Q: The target is a bacterial DUF4258 domain-containing protein, or possibly one domain of it, and the binder is a nanobody.

Target sequence: MQVTKHAKERMKERCGLNDKSSERLAKIAYEKGLRHGDLTGNLKKWVDKQYFYNRQANQVRLYGDKAYIFHNQKLITVIQIPHNLVKEVVRISKKGIGVGC

Starting nanobody: EVQLVESGGGLVQAGGSLRLSCAASGFTLSIANTTWYRQAPGKEREWVAAINSGGETIYADSVKGRFTISRDNSKNTVYLQMNSLKPEDTAVYYCNVRIPVGDGYLDEYWGQGTQVTVSS

A model of the two together, with the target as the first chain:
Amino acid sequence: MQVTKHAKERMKERCGLNDKSSERLAKIAYEKGLRHGDLTGNLKKWVDKQYFYNRQANQVRLYGDKAYIFHNQKLITVIQIPHNLVKEVVRISKKGIGVGC
Amino acid sequence: EVQLVESGGGLVQAGGSLRLSCAASGFTLSIANTTWYRQAPGKEREWVAAINSGGETIYADSVKGRFTISRDNSKNTVYLQMNSLKPEDTAVYYCNVRIPVGDGYLDEYWGQGTQVTVSS
Repeated sequence: MQVTKHAKERMKERCGLNDKSSERLAKIAYEKGLRHGDLTGNLKKWVDKQYFYNRQANQVRLYGDKAYIFHNQKLITVIQIPHNLVKEVVRISKKGIGVGC
Repeated sequence: EVQLVESGGGLVQAGGSLRLSCAASGFTLSIANTTWYRQAPGKEREWVAAINSGGETIYADSVKGRFTISRDNSKNTVYLQMNSLKPEDTAVYYCNVRIPVGDGYLDEYWGQGTQVTVSS
């Protein structure tokens, strides 16, 4: 999984991960995270804002309490999901897989 | 079939105004993120203004206070009102939309562009 320099810095800052662990988690998030089409309500609105501010992005995955922002299969950045919306991620996730970091 | 048709470009004197339109068919603009880009000869394409599905707007610093993006959902059209035009605003202006598709990707579509020329 390709990860930008910016995304590696965000993964270290927000998740405490080194480069190899960041690449592994990005792959897991890409494969198992919630997709734009899975979302409704305020969570969907919040994700739409992230596309708006990250105009290079064409995919998002919500995994744990983080949003992973991609262009194709390249991780561009990682964003903290607002606390009040994380509950919605858990509710939608049928596997509860997304502990994230 | 998704189609975007820009219009409203032309020749205008510095200090003047133009309103560009981006009329969409094959989808509803209210679900899309729409961005106006421009490209001057010999330069890279740059974003100018954008409006999202929720109606929020953002502007590049070079046009803030002079340009206004808006959407009329009844006409499925996005507008760019350009006031206080300067020679450096001369470019081909492109309408860009990003639309959600079924597998969680955003598809991207471009219009063919409309020329804006600002004379001194």

How does the starting design sit on the target?

A: It has no reliable placement. All structures here are predicted, and every judgment of binding is computed from their interfaces rather than measured. Residues are numbered sequentially along each chain, without an antibody numbering scheme.

Q: The first trial is Val101→Arg in the binder's CDR3, where the valine has no contacts we can trust. True or false: the mutation is predicted to cost some binding.

A: False; predicted binding improves, and this becomes the working design. Arg101 only grazes target His36 and Gly37, too little to explain the gain.

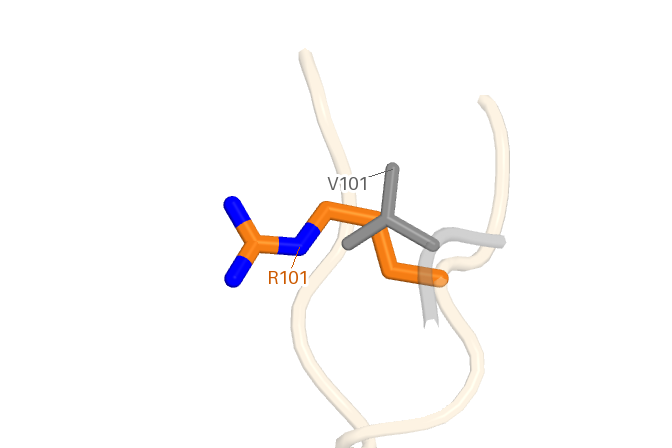
Val101→Arg, with no target residue near enough to draw; close-ups show old side chains in gray, new ones in orange and target residues in blue. Here and below, any dashes link polar atoms that lie close in one sampled model; the text follows the consensus of the predictions, so the two can differ.

Q: Next is Pro100→Ile/Leu106→Ile in CDR3. The proline rests on target His36, while the leucine lies against target Tyr51 and Asn58 and shares a backbone hydrogen bond with Asn58. Explain what the pair does to modelled binding.

A: It greatly enhances it, and both mutations join the working design. Ile100 reaches target Asp48 and Tyr51 as well as His36. Ile106 keeps the leucine's packing without its hydrogen bond, and the backbone of binder Asp103 now bonds to target Gln59. Two branched hydrophobic side chains plausibly suit the Tyr51 ring, though neither can take sole credit.

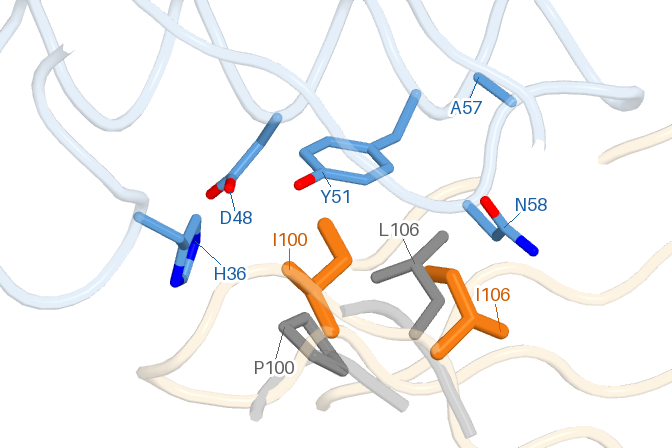
Pro100→Ile/Leu106→Ile with target His36, Asp48, Tyr51 and Asn58.

Q: Binder Gly104, in CDR3, hydrogen-bonds through its backbone to target Tyr51. What's the verdict on Gly104→Trp?

A: Unfavourable, with weaker predicted binding. The tryptophan merely brushes target Gln59. Three neighbouring hydrogen bonds also disappear: binder Gly102 to target Gly37, binder Asp103 to target Gln59, and binder Tyr105 to target Tyr30. The loop may need glycine's small size and flexibility to lie in place.

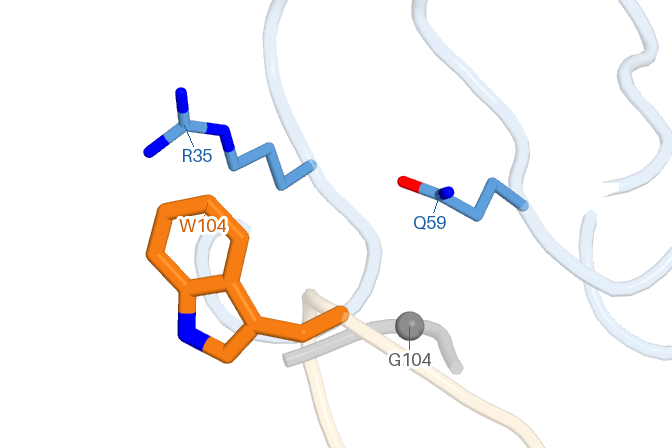
Gly104→Trp with target Arg35 and Gln59, the old binder overlaid on the new pose.

Q: Now Ile58→Tyr/Arg98→Trp. Ile58, in CDR2, sits against target Phe52 and Tyr53. Arg98, in CDR3, leans on target Arg55 and hydrogen-bonds to the backbone of Arg55 and Ala57. Up, down, or flat for predicted binding?

A: Far down, and the binder no longer has a credible pose. Tryptophan probably cannot replace arginine's reach and multiple hydrogen-bond donors, and tyrosine may crowd the target's rings. This trial cannot separate the two effects.

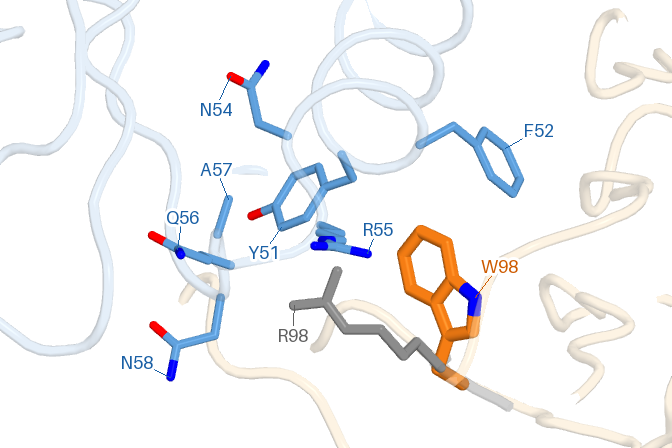
Arg98→Trp with target Tyr51, Phe52, Arg55 and Ala57.

Q: Return to binder Gly104 and its backbone bond to target Tyr51. True or false: relative to the working design, Gly104→Arg is predicted to favour binding.

A: False; it is expected to disfavour it. Arg104 brings a positive charge close to target Arg35. Binder Arg98 gains a bond to the backbone of target Tyr51, but binder Asp103 and Tyr105 lose theirs. Repulsion may contribute, although uncharged tryptophan also does worse, which points to the loss of glycine itself.

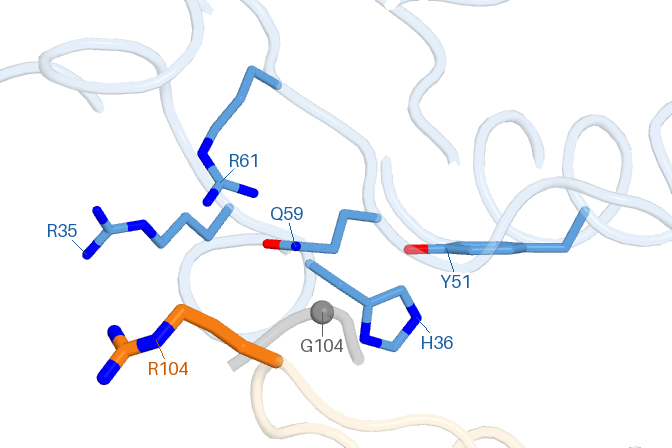
Gly104→Arg with target Arg35, Tyr51, Gln59 and Arg61.

Q: Binder Ile58 covers target Phe52 and Tyr53. If we swap in Ile58→Leu, does the modelled binder hold on any differently?

A: Not really, so isoleucine stays. Leucine meets the same two rings, suggesting that either shape of medium hydrophobic side chain serves here.

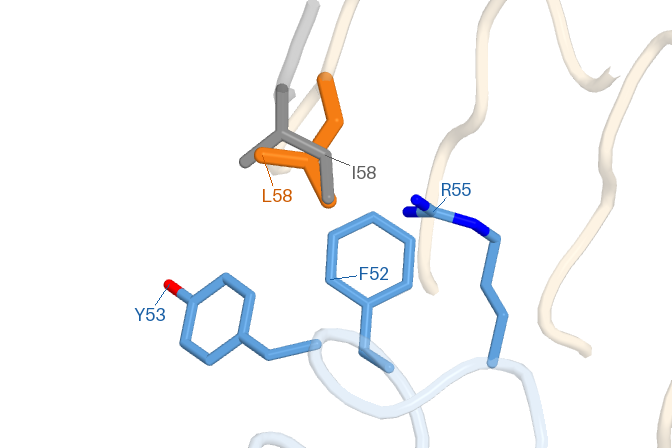
Ile58→Leu with target Phe52, Tyr53 and Arg55.

Q: Take Arg98→Trp/Gly104→Arg, replacing the binder residues that bond to the target's Arg55 and Ala57 backbone and to its Tyr51. True or false: this is expected to cost binding.

A: True; much of the predicted binding is lost. Trp98 settles against target Tyr51 and Phe52 without the arginine's bonds, and Arg104 again approaches target Arg35. Binder Glu56 leaves target Phe52 for a salt bridge with Lys49, while binder Gly102 and Asp103 lose their backbone bonds. The drop exceeds that for Gly104→Arg alone, so replacing Arg98 probably adds harm.

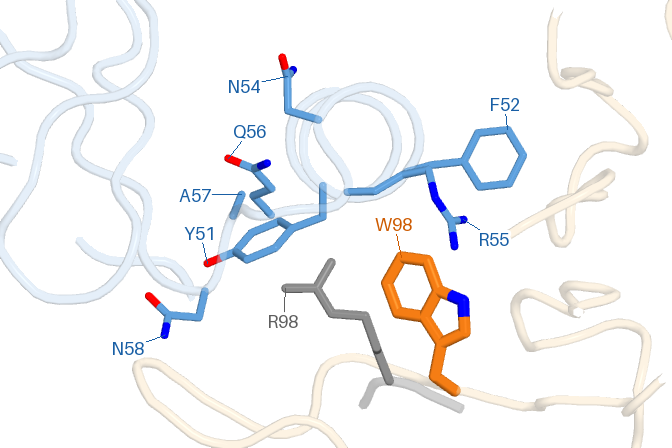
Arg98→Trp with target Tyr51, Phe52, Arg55 and Ala57.

Q: Binder Thr35, in CDR1, makes only glancing contact with target Arg55. Explain what Thr35→Ser does in the prediction.

A: It leaves computed binding about unchanged, and threonine is kept. Serine touches target Arg55 just as lightly, so the missing methyl group seems to matter little.

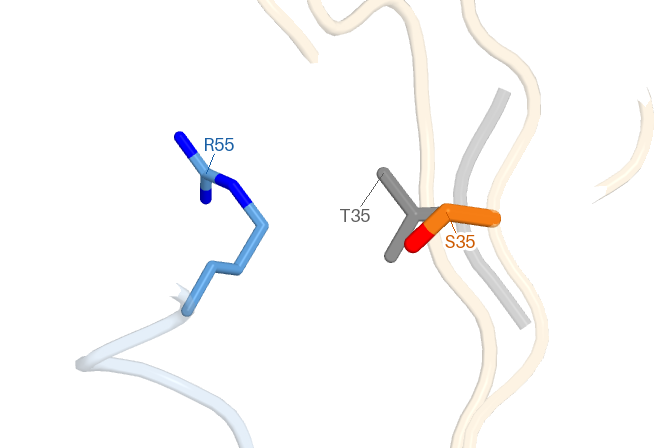
Thr35→Ser with target Arg55.

Q: Binder Asn33 in CDR1 and Asn52 in CDR2 both rest against target Phe52. What's the verdict on Asn33→Tyr/Asn52→His?

A: Strongly unfavourable, with much weaker predicted binding. Tyr33 contacts target Asp48, Tyr51 and Phe52 and bonds to the Asp48 backbone, while His52 contacts target Lys49 and Phe52. Binder Asp103, however, loses its bond to target Gln59. One or both larger side chains may disturb the fit around target Phe52.

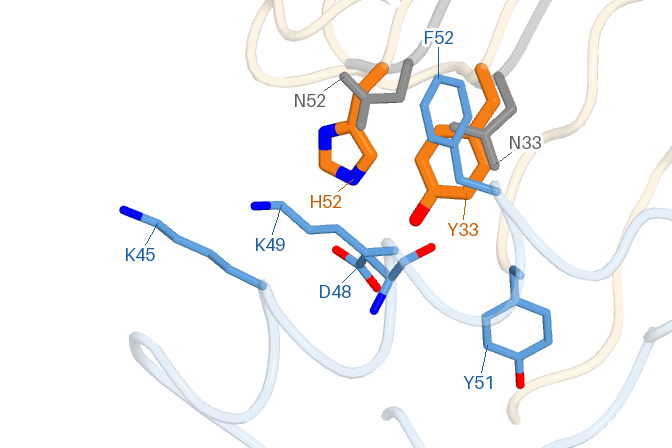
Asn33→Tyr/Asn52→His with target Asp48, Lys49, Tyr51 and Phe52.

Q: Then Tyr105→Val/Ile106→Leu in CDR3. The tyrosine bonds to target Tyr30 and lies on Gln59, and the isoleucine lies on target Tyr51 and Asn58. Is predicted binding up, down, or flat?

A: Down. Val105 finds no lasting contact, Leu106 keeps the same partners, and the bond from binder Asp103 to target Gln59 goes. Either valine's branching or the return to leucine could shift the loop, and the trial doesn't say which.

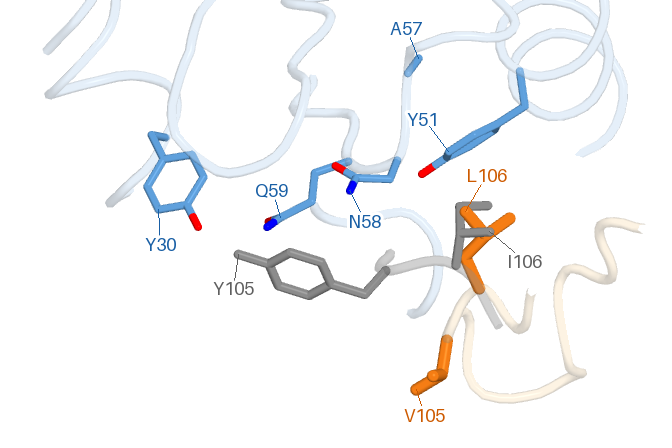
Tyr105→Val/Ile106→Leu with target Tyr30, Tyr51, Asn58 and Gln59.

Q: Binder Ile100 contacts target His36, Asp48 and Tyr51, and binder Tyr105 contacts target Tyr30 and Gln59. True or false: Ile100→Gly/Tyr105→His would favour modelled binding over the working design.

A: False; it heavily disfavours it in the model, leaving no dependable pose. Glycine removes the side chain that spans that target patch, a plausible cause, but the histidine's share is unknown.

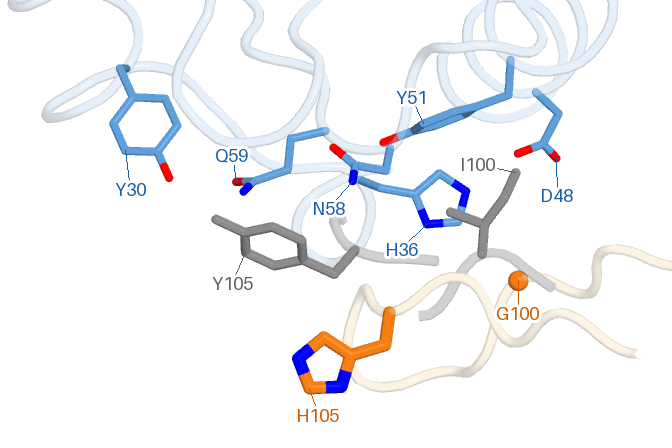
Ile100→Gly/Tyr105→His with target Tyr30, His36, Asp48, Tyr51 and Gln59.

Q: Suppose we make Asn33→Tyr by itself, where the asparagine meets target Phe52. Is the binder predicted to hold on any differently?

A: Yes, its predicted hold is far weaker. Tyr33 again contacts target Asp48, Tyr51 and Phe52 and bonds to the Asp48 backbone. This mutation is therefore enough for a large loss without His52. The added contacts don't explain that, though the ring may be too bulky for a good fit.

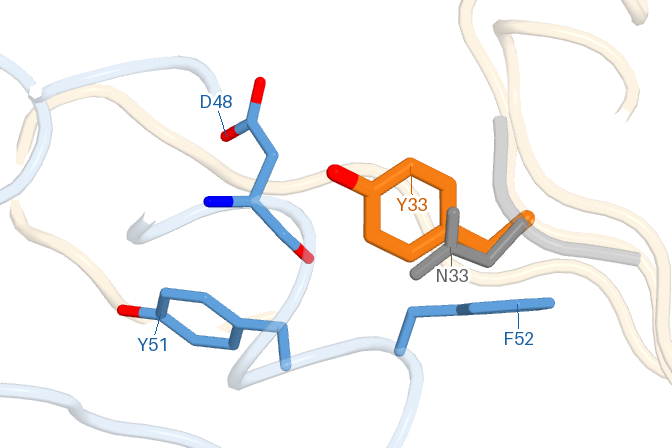
Asn33→Tyr with target Asp48, Tyr51 and Phe52.

Q: Consider Asn52→Ser/Ile106→Arg. Binder Asn52 touches target Phe52, and binder Ile106 touches target Tyr51 and Asn58. True or false: the prediction has this costing some binding.

A: True, and the predicted loss is large. Ser52 still meets target Phe52. Arg106 keeps the isoleucine's partners and bonds to the backbone of target Arg55 and Ala57, the same stretch binder Arg98 uses. Binder Arg98 stops packing against target Arg55, and binder Glu56 trades target Phe52 and Tyr53 for a salt bridge with Lys49. Binder Tyr37 gains a bond to target Arg55. The two binder arginines may compete, but the serine cannot be cleared.

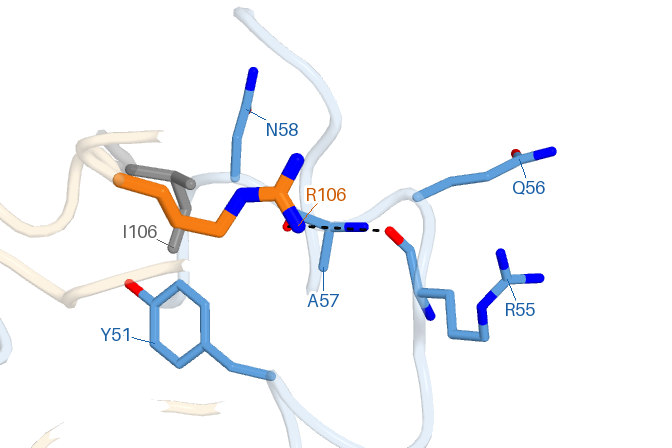
Ile106→Arg with target Tyr51, Arg55, Ala57 and Asn58.

Q: In CDR2, Ala50 sits against target Phe52, and Ile51 scarcely reaches it. Explain what Ala50→Ile/Ile51→Val does to expected binding.

A: It severely impairs it, and the model finds no convincing placement. Alanine's small size probably leaves room for the target's ring, which isoleucine would obstruct. That is an inference, since both positions change together.

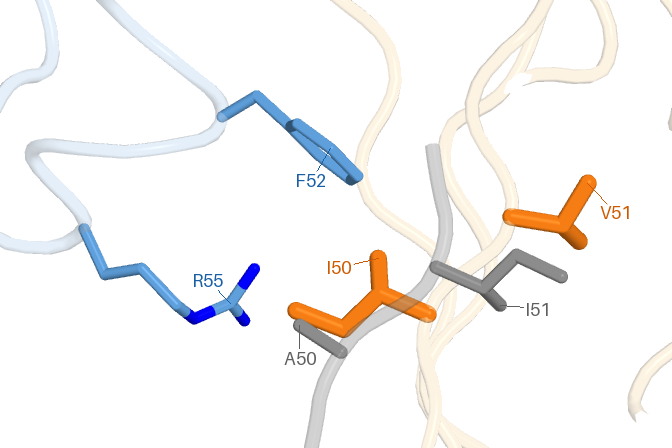
Ala50→Ile/Ile51→Val with target Phe52 and Arg55.

Q: In CDR3, Tyr105 bonds to target Tyr30 and lies on Gln59, while Glu108 has no consistent target contact. What's the verdict on Tyr105→Gly/Glu108→Ser?

A: Favourable: predicted binding improves, and both mutations enter the working design. Gly105 only skims target Asn58 and Gln59, Ser108 makes no stable contact, and binder Arg98 no longer packs against target Arg55. Contacts don't account for the gain. Glycine might let the loop settle more easily, or removing the glutamate might help. Either way, the tyrosine is dispensable in this combination.

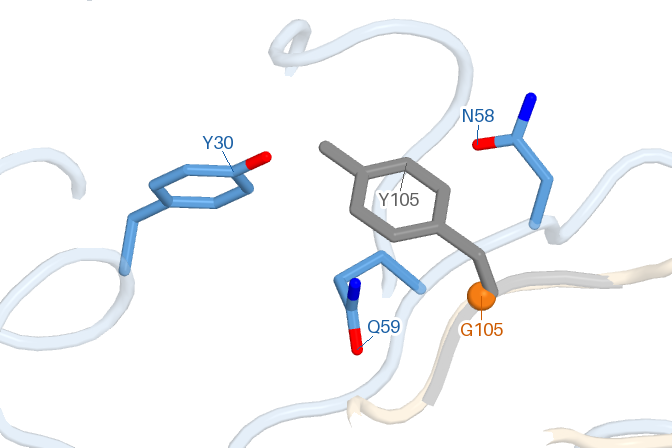
Tyr105→Gly with target Tyr30, Asn58 and Gln59.

Q: In this working design, Gly104 still bonds through its backbone to target Tyr51. Up, down, or flat: modelled binding after Gly104→Asp?

A: Down. Asp104 forms salt bridges with target Arg35 and Arg61, and binder Arg101 gains a backbone bond to target His36, but these don't compensate. Aromatic, positive and negative replacements all fare worse, so glycine's compactness or backbone freedom likely matters more than charge matching.

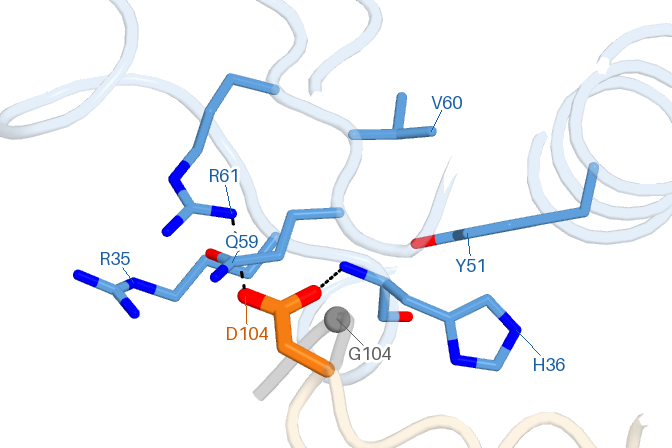
Gly104→Asp with target Arg35, His36, Tyr51 and Arg61.

Q: Binder Ile51, in CDR2, has only a faint contact with target Phe52. True or false: against the working design, Ile51→Lys is predicted to favour binding.

A: False; predicted binding is essentially unaffected, and isoleucine stays. Lys51 is just as marginal to target Phe52, and binder Glu56 picks up contact with target Lys49. This tolerance suggests that position 50 is the likelier source of the loss with Ala50→Ile/Ile51→Val.

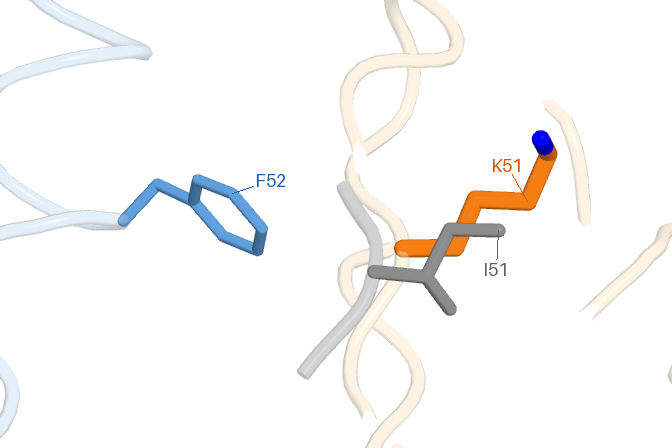
Ile51→Lys with target Phe52.

Q: Which design comes out best overall?

A: The one carrying Pro100→Ile/Val101→Arg/Tyr105→Gly/Leu106→Ile/Glu108→Ser, all in CDR3. Its predicted binding is far better than at the start, and its interface is modelled with confidence.

Final nanobody: EVQLVESGGGLVQAGGSLRLSCAASGFTLSIANTTWYRQAPGKEREWVAAINSGGETIYADSVKGRFTISRDNSKNTVYLQMNSLKPEDTAVYYCNVRIIRGDGGIDSYWGQGTQVTVSS

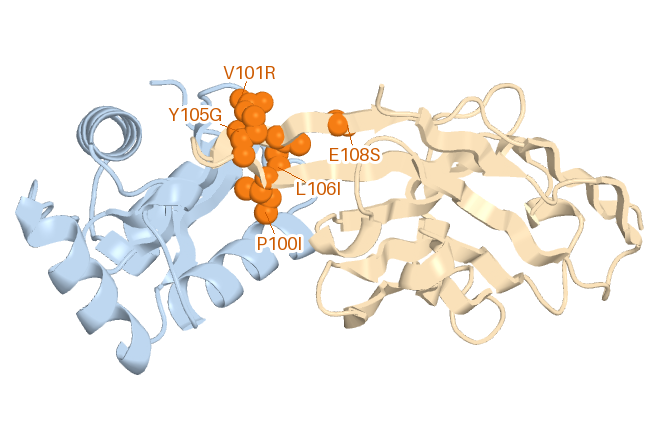
The whole final complex, with the target pale blue, the binder pale orange and side chains that differ from the start as orange spheres.

Q: What does this target want from a binder?

A: The predictions favour a close fit around its helical Tyr51, Phe52 and Tyr53. Target Phe52 is surrounded by binder Asn33, Ala50, Asn52, Glu56 and Ile58, and Glu56 also hydrogen-bonds to target Tyr53. Compact side chains appear to suit binder positions 33, 50 and 52, and isoleucine or leucine suits 58. Target Tyr51 is flanked by binder Ile100 and Ile106, where branched hydrophobic side chains are favoured.

Backbone hydrogen bonds support that packing. Binder Arg98 reaches the backbone of target Arg55 and Ala57, beside framework Trp47 lying on Arg55. The backbones of binder Gly102, Asp103 and Gly104 bond to target Gly37, Gln59 and Tyr51 respectively. Binder Arg101, and Gly105 together with Ser108, are favoured for reasons the contacts leave open, while positions 35 and 51 tolerate the changes tried.

The predictions argue against replacing binder Gly104 or putting tyrosine at 33. Less directly, since the evidence comes from paired mutations, they discourage bulk at 50, tryptophan at 98, glycine at 100 and arginine at 106. Extra contacts, even salt bridges, do not reliably improve predicted binding here.